# A nanobody interface on a DUF6881 domain from Zooshikella ganghwensis

The surface that the binder covers is a patch of β-strands, bordered by loops and part of a helix, where aromatic and aliphatic side chains lie beside charged ones. It belongs to a DUF6881 domain-containing protein from Zooshikella ganghwensis, and the binder is a 115-residue nanobody (VHH). All structures and outcomes here are computed, and none rests on a binding measurement.

Target sequence: MNYIKARWLHSDKDYPYLIYSEFSEDRYETRKVEVFYNNEYGFASEYKHTAKTRLGLAPIPSIQELQSNPEFEVGILTKEQFENIWITAINQ

Starting nanobody: QVQLVESGGGLVQAGGSLRLSCAASGFTSYIYYMYWYRQAPGKEREWVAAIDIIWASAEYADSVKGRFTISRDNAKNTVYLQMNSLKPEDTAVYYCYVYDDDDYWGQGTQVTVSA

Backbone model:
Amino acid sequence: MNYIKARWLHSDKDYPYLIYSEFSEDRYETRKVEVFYNNEYGFASEYKHTAKTRLGLAPIPSIQELQSNPEFEVGILTKEQFENIWITAINQ
Amino acid sequence: QVQLVESGGGLVQAGGSLRLSCAASGFTSYIYYMYWYRQAPGKEREWVAAIDIIWASAEYADSVKGRFTISRDNAKNTVYLQMNSLKPEDTAVYYCYVYDDDDYWGQGTQVTVSA
């Protein structure tokens, strides 16, 4: 499993500004946490999701592609860092 | 009121280019995926391209891969389909589509490619 944090630089308040993704070696998302401008957390997994958050249906672009996109500031996470955010999102 | 509005269709000679737009409005939440479909006379509607709105990752039907490019502008909930190297067999009504608990279809825009 791989883990990333992306800050999405945009002005549309209907979209999240932070995205945390767990994805498999084929780059399909398995868990996701989104943070919205109202400080609401959304989450998604195979089994459960909040109203606004869904797992991607297509592979996540490579880290190099995401880092070249000026809309994103992307970093790699550890599993433990992702689990901490996941627990926060599901217990909100 | 939920609406999808396509534009940019027209008549073009084979080998030419067109750029389609799909503007989305009236959705109460953000859109995850936007799709392009097309339907030629007497044929079933077929998928052409899709984009993940967050990651901007795109997928294409084999028949258009390398010639068509889908992109997005989230500031306006607008998706584009750049169609290059057009062929007569690309002649169809092009529809944008969103699934969000229900199916939402645009009215379509006609693309006609002459020999």

Residues are numbered sequentially along each chain, not by an antibody scheme. Substitutions are always in the binder, and each step is compared with the parent, the best design up to that point.

## CDR2 and the neighbouring loops

Step 1 shortens CDR2 residue I53, which packs on target Y15, with I53V. With valine in place, the binder is predicted to match the parent, which is retained. V53 only grazes target W8 and Y15, and binder W55 loses contact with target I60. The isoleucine's packing therefore seems to contribute little.

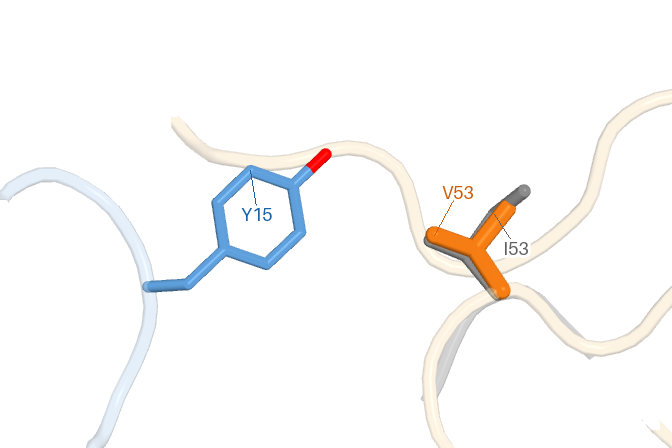
I53V beside target Y15, with the old side chain in gray, the new one in orange and target residues in blue. Dashes in these pictures mark polar contacts in a single prediction; some don't hold up in repeat predictions, and the text doesn't count them.

Step 2 introduces E59Y in CDR2, where the glutamate just brushes target A58 and P59. The predicted interaction benefits, and this variant becomes the parent. Y59 itself only skims target A58. Elsewhere, binder S29, Y30 and N74 gain packing on target K52, E34 and Y15, respectively, while binder I31 and Y32 lose hydrogen bonds to target Y15 and K52. The tyrosine's own contacts do not explain the gain.

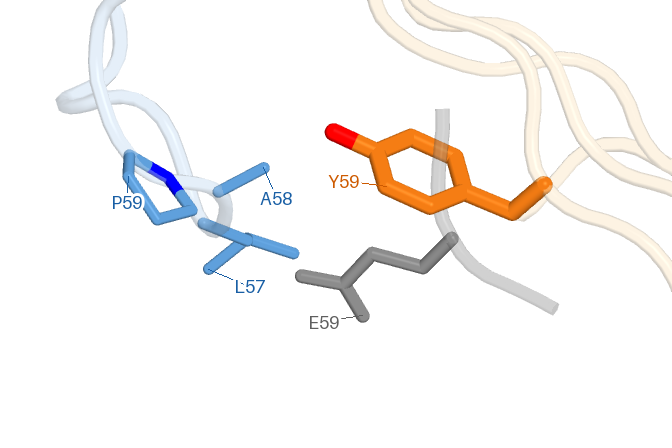
E59Y near target L57, A58 and P59.

Step 3 tests Y33P in CDR1. The tyrosine packs on target L57 and hydrogen-bonds to the backbone of target L57 and A58. Relative to the parent, proline makes the predicted interaction much weaker, and it is discarded. No reliable bound arrangement emerges. Proline offers neither the ring's reach nor its hydroxyl, and may also distort CDR1.

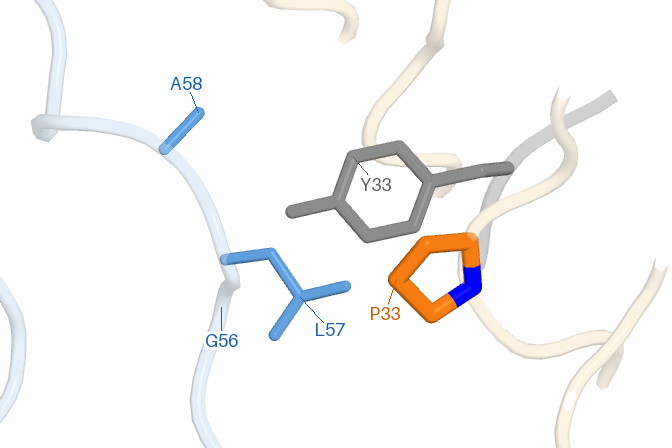
Y33P with target G56, L57 and A58.

Step 4 combines I54V/S57K/D100W. In CDR2, I54 packs on target W8 and S57 lightly touches target P61, while D100 in CDR3 has no lasting partner. Predicted binding surpasses that of the parent, and all three substitutions are carried forward. V54 still packs on target W8, K57 packs on target P61 and forms a salt bridge with target E65, and W100 lies against target R54. The new charge pair and the indole–arginine contact are both plausible contributors, but this step cannot separate them.

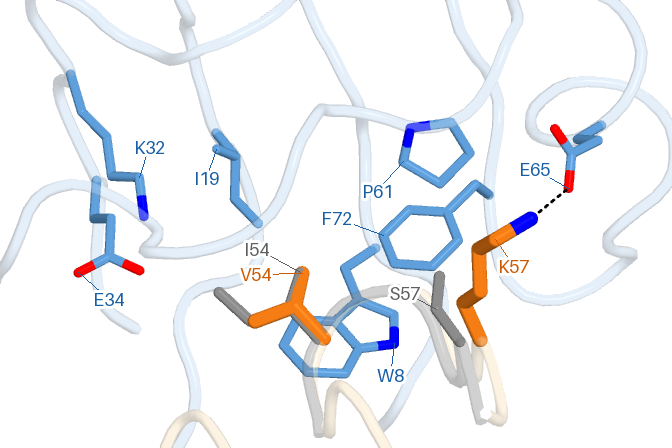
I54V and S57K among target W8, I19, K32, E34, P61, E65 and F72.

Step 5 applies W100D alone, removing the indole that packs on target R54. With aspartate restored, the binder's hold is expected to loosen, so W100 stays. D100 scarcely reaches the arginine, and framework residues N74 and N77 lose their contacts with target Y15. The comparison isolates a benefit of tryptophan, probably because its broad, electron-rich ring suits the arginine side chain.

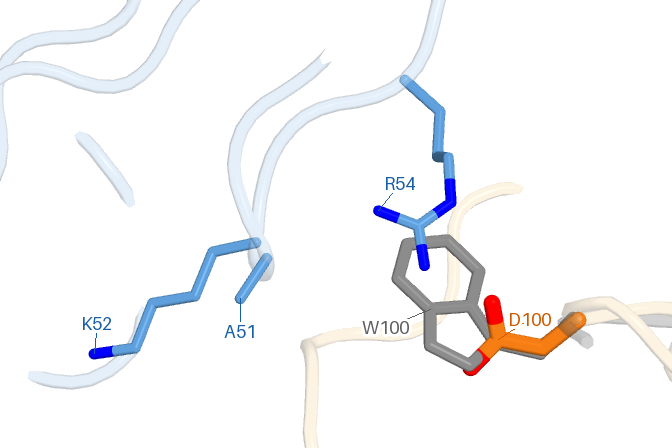
W100D near target A51, K52 and R54.

Step 6 makes I53L, at a residue that now only brushes target W8 and Y15. The resulting binder is predicted to grip just as firmly as the parent, and I53 is kept. L53 grazes target W8, while binder Y32 gains a hydrogen bond to target K32 and binder W55 regains target I60. As with valine, the exchange seems too peripheral to matter.

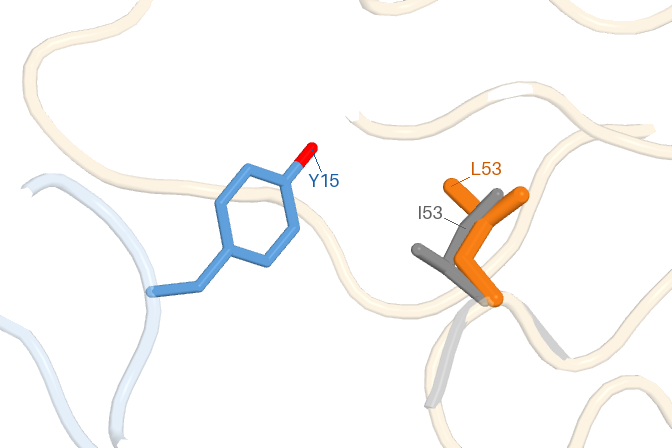
I53L beside target Y15.

## The target's Y15 loop and the flanking contacts

Step 7 introduces Y30H in CDR1. The tyrosine packs on target Y15, P16, E34 and F36 and hydrogen-bonds to E34. With histidine in place, the binder is predicted to underperform the parent by a wide margin, and it is set aside. H30 keeps the hydrogen bond and most of the packing, but no longer packs on target E34, and binder N74 and N77 release target Y15. A hydrogen bond alone appears insufficient, perhaps because the smaller, more polar ring fills the site less well.

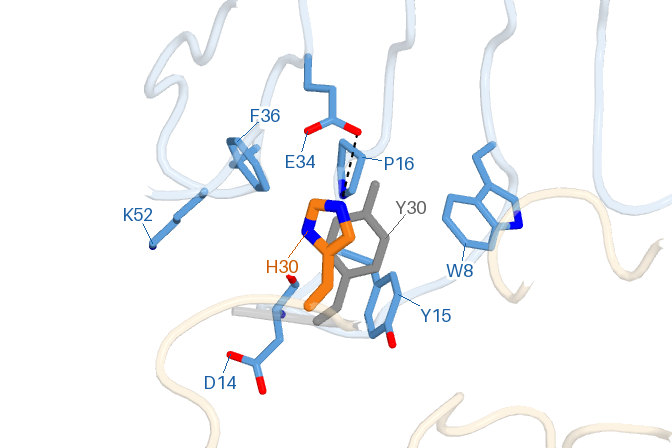
Y30H among target W8, D14, Y15, P16, E34, F36 and K52.

Step 8 joins I53V/K57F/W100D. Binder I53 skims target W8 and Y15, K57 contacts target P61 and pairs with E65, and W100 packs on target R54. The modelled interaction suffers greatly, and the parent stands. V53 remains marginal, F57 packs on target P61 and E65 without a salt bridge, and D100 now forms one with target R54. The loss exceeds that of W100D alone, which suggests a cost to placing phenylalanine against the glutamate, although K57F is not isolated.

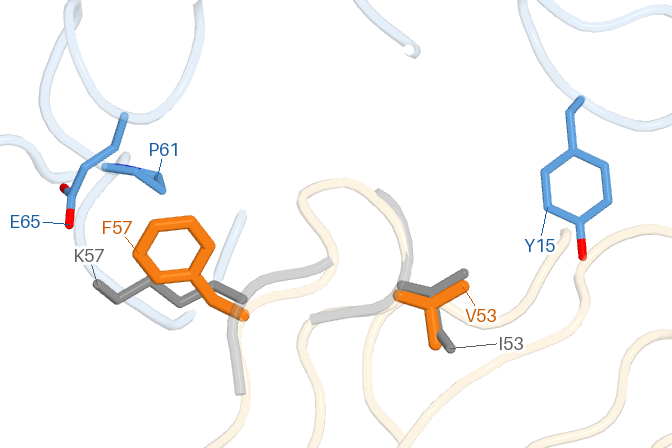
K57F and I53V with target Y15, P61 and E65.

Step 9 tests Y30M, replacing the ring that contacts target Y15, P16, E34 and F36. Relative to the parent, the computed interaction is far weaker, and tyrosine is retained. M30 packs on target W8, Y15 and P16 but loses E34 and F36, and binder W100 leaves target R54. A flexible hydrophobic chain apparently cannot stand in for a flat ring with a polar tip.

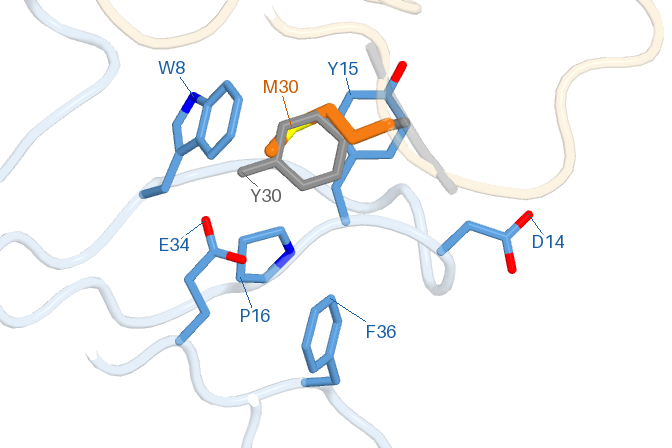
Y30M among target W8, D14, Y15, P16, E34 and F36.

Step 10 applies V54I/Y59E/W100D. Binder V54 packs on target W8, Y59 brushes target A58 and P59, and W100 rests on target R54. Predicted binding trails that of the parent, which is unchanged. I54 reaches target F72 as well as W8, E59 has no stable contact, and D100 forms a salt bridge with target R54. Loss of the tryptophan could account for the decline, as in step 5, even with this charge pair formed; the other effects are unresolved.

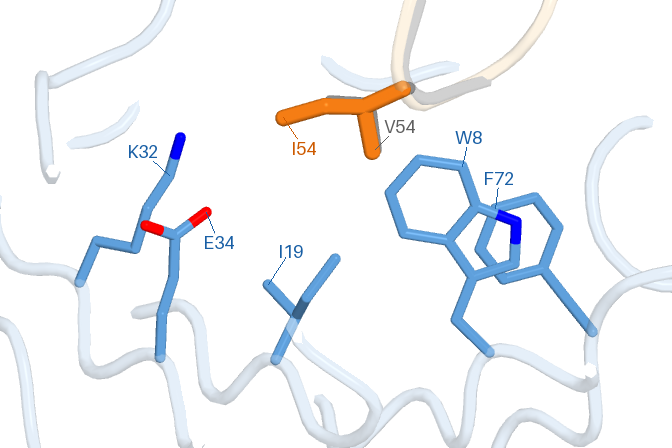
V54I among target W8, I19, K32, E34 and F72.

## The hydrophobic patch and the CDR1 aromatics

Step 11 makes W55G in CDR2. The tryptophan packs on target A6, P61, L66 and F72, and its backbone hydrogen-bonds to target N69. With glycine there, the binder's hold is expected to loosen drastically, and the variant is dropped. The complex has no dependable pose. Removing the indole probably leaves this nonpolar patch unfilled, and glycine may also make the loop more mobile.

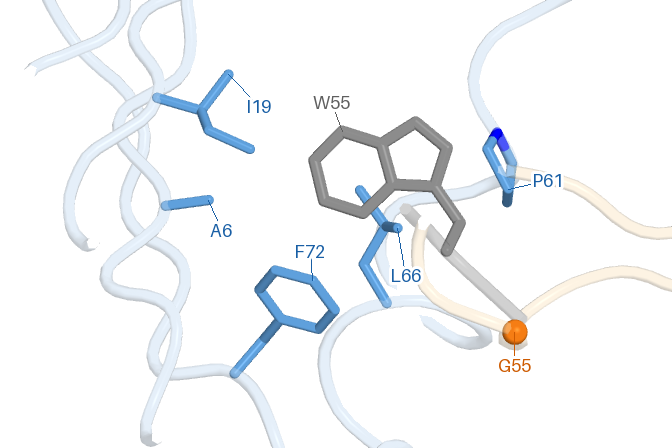
W55G, laid onto the parent's pose, with target A6, I19, P61, L66 and F72.

Step 12 combines V54I/K57F/Y59E. Binder V54 contacts target W8, K57 engages target P61 and E65, and Y59 lightly touches target A58 and P59. The combination yields a binder predicted to grip far less firmly, and none of it is kept. No convincing placement on the target is found. V54I and Y59E were compatible with a defined pose in step 10, so suspicion falls again on K57F and the lost salt bridge, without proof.

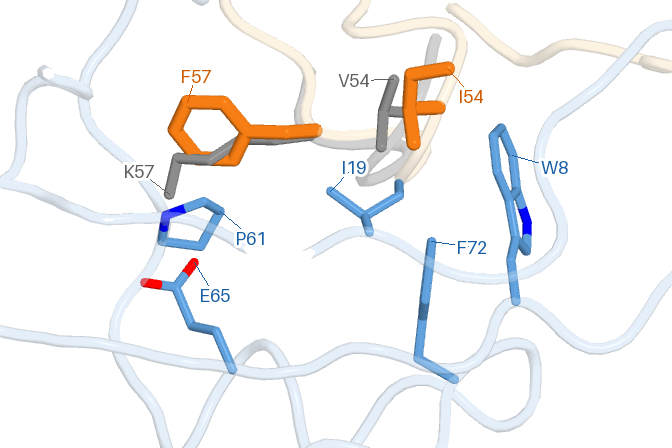
V54I and K57F, laid onto the parent's pose, with target W8, I19, P61, E65 and F72.

Step 13 tests Y30R at the tyrosine that packs on target Y15, P16 and F36 and bonds to E34. With arginine in place, the binder is predicted to fall far short of the parent, which is retained. The variant has no well-defined binding mode. Arginine could in principle pair with target E34, but a long, charged chain is probably a poor fit among the surrounding rings.

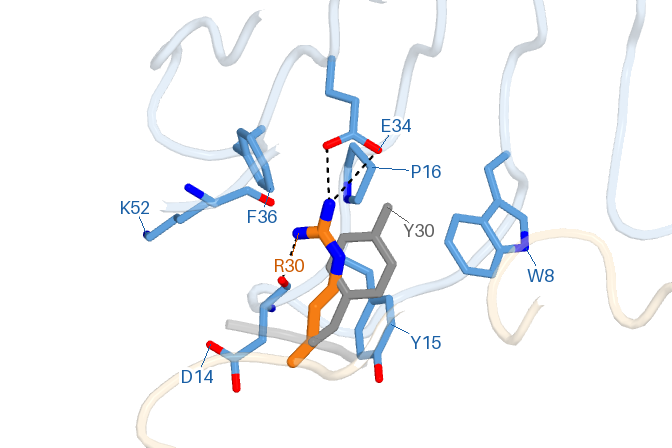
Y30R among target W8, D14, Y15, P16, E34, F36 and K52.

Step 14 introduces Y33F/V54L/W55I. Binder Y33 packs on target L57 and A58 and bonds to their backbone, V54 contacts target W8, and W55 covers target A6, P61, L66 and F72. The predicted interaction suffers severely, and the set is discarded. The binder cannot be placed with confidence. Losing the tyrosine hydroxyl and shrinking the tryptophan are both plausible causes, in line with steps 3 and 11, but no single substitution can be blamed.

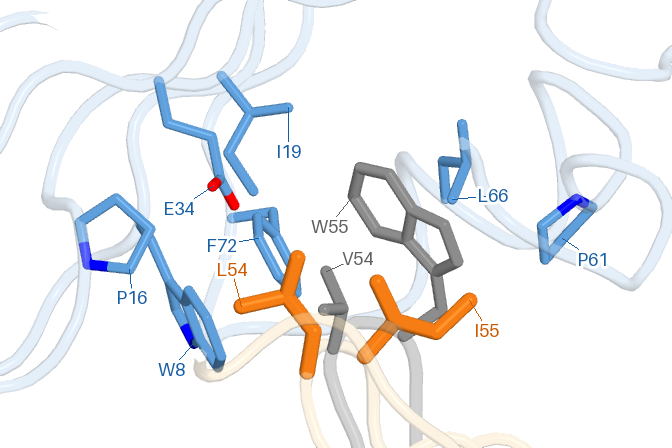
W55I and V54L, laid onto the parent's pose, with target W8, P16, I19, E34, P61, L66 and F72.

## The target's K52–P59 stretch and the adjoining strands

Step 15 applies Y59E alone, at a tyrosine that just brushes target A58 and P59. Relative to the parent, the predicted interaction is stronger, and this variant becomes the new parent. E59 makes no persistent contact, but binder Y30 gains packing on target W8 and binder Y32 a hydrogen bond to target K32. The opposite exchange was favored in step 2, so the effect appears indirect and dependent on the rest of the sequence.

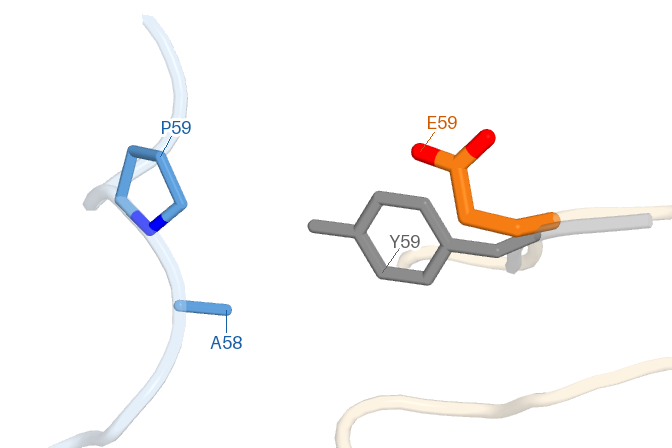
Y59E near target A58 and P59.

Step 16 makes D101Y in CDR3, where the aspartate forms a salt bridge with target R54. Computed binding trails far behind that of the parent, and D101 stays. Y101 packs on and hydrogen-bonds to target R54 and also bonds to the backbone of target A51, while the contacts gained in step 15 disappear. With binder W100 already against the arginine, a negative charge seems more useful here than another ring.

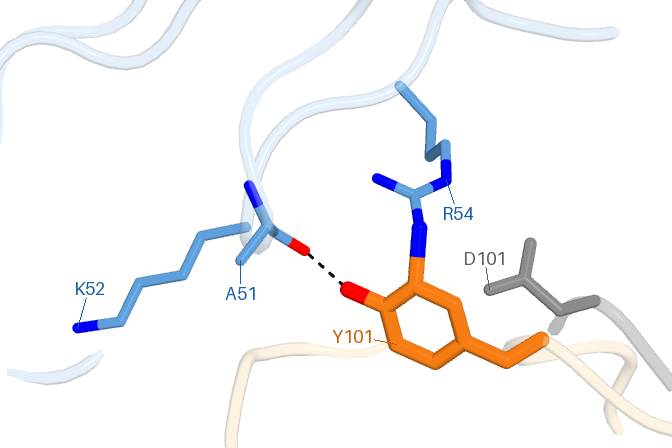
D101Y near target A51, K52 and R54.

Step 17 combines Y30G/I53L/K57R. Binder Y30 contacts target W8, Y15, P16, E34 and F36, I53 skims target W8 and Y15, and K57 engages target P61 and E65. With these substitutions, the hold is expected to loosen sharply, so the parent remains. G30 makes only a backbone hydrogen bond with target D14, L53 stays marginal, and R57 packs on target P61 without pairing with E65. Given the earlier results at position 30, the missing ring is the likeliest cause, though the lost salt bridge may add to it.

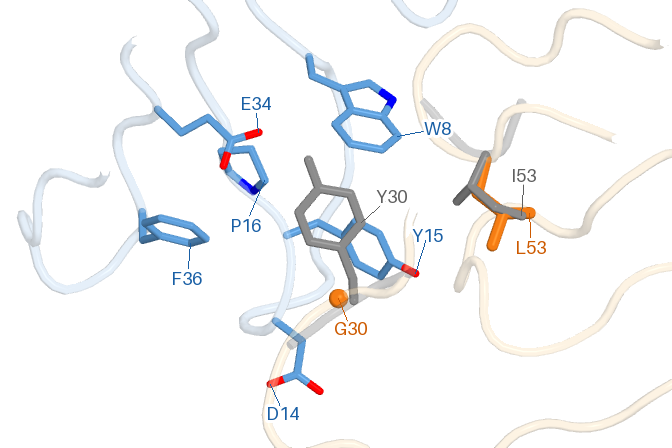
Y30G and I53L with target W8, D14, Y15, P16, E34 and F36.

Step 18 tests Y32I/K57H/Y99N. Binder Y32 packs on target R54 and hydrogen-bonds to its backbone and to target K32 and E34; K57 packs on target P61 and pairs with E65; and Y99 grazes target L57. The resulting binder is predicted to grip less firmly and is not adopted. I32 retains only the packing, H57 keeps target P61 and makes a hydrogen bond to E65 in place of the salt bridge, and N99 has no steady partner. Binder D101 also loses its salt bridge to target R54. The thinner polar network probably explains the decline, which cannot be assigned to one substitution.

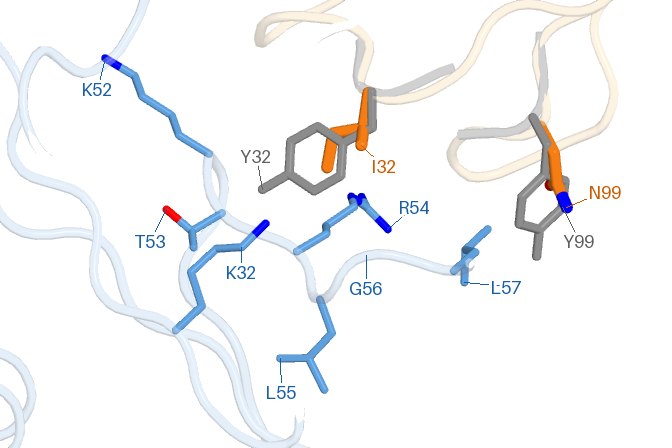
Y32I and Y99N with target K32 and the stretch from K52 to L57.

Step 19 makes Y30A, truncating the side chain that packs on target W8, Y15, P16, E34 and F36 and bonds to E34. With alanine in place, the binder is predicted to underperform the parent greatly, and tyrosine is kept. A30 touches only target Y15, and binder Y32 loses hydrogen bonds to target K32 and R54. A methyl group presumably leaves the site largely empty and unsettles the neighbouring CDR1 contacts.

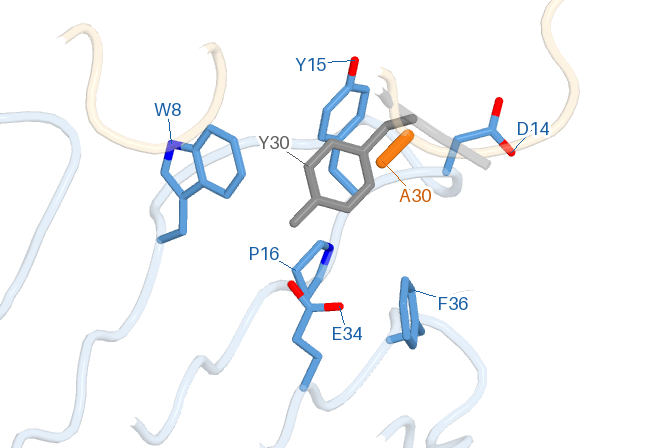
Y30A among target W8, D14, Y15, P16, E34 and F36.

## The interface as a whole

The best design is the step 15 variant, which differs from the start by I54V/S57K/D100W. It is predicted to bind far better than the starting nanobody, and its interface is modelled with confidence.

Final nanobody: QVQLVESGGGLVQAGGSLRLSCAASGFTSYIYYMYWYRQAPGKEREWVAAIDIVWAKAEYADSVKGRFTISRDNAKNTVYLQMNSLKPEDTAVYYCYVYWDDDYWGQGTQVTVSA

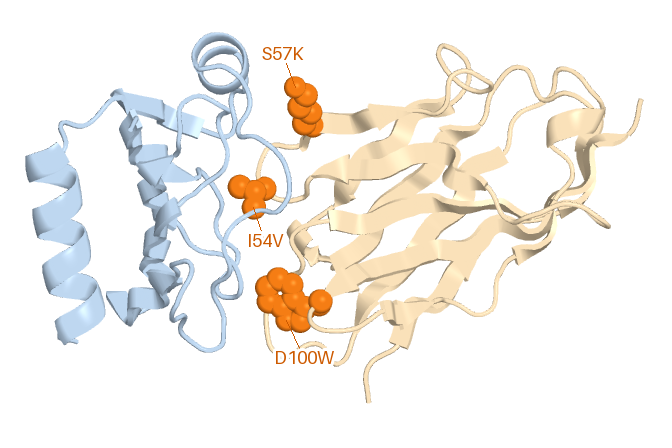
The final complex, with the target in pale blue, the binder in pale orange and side chains that differ from the start as orange spheres.

The predictions favor a binder anchored by aromatic side chains. Position 30 needs tyrosine, which packs among target W8, Y15, P16 and F36 and hydrogen-bonds to E34. Position 55 calls for a large hydrophobe, here tryptophan, over target A6, P61, L66 and F72, with V54 alongside on target W8 and F72. Tyrosine at 33 follows the target's G56–A58 backbone, and tyrosine at 32 bonds to target K32, E34 and R54, although position 32 was varied only in combination.

Around these anchors, the predictions favor complementary chemistry: tryptophan at 100 and aspartate at 101 against target R54 and, on less direct evidence, lysine at 57 opposite target E65. Framework residues R72, N74 and N77 add contacts with target E71 and Y15 but were not varied. Position 53 tolerates valine or leucine, and the preference at 59 depends on context, with glutamate favored in the final sequence.

The changes to avoid, by these predictions, are histidine, methionine, arginine or a small residue at 30, proline at 33, glycine at 55, aspartate at 100, tyrosine at 101 and probably phenylalanine at 57.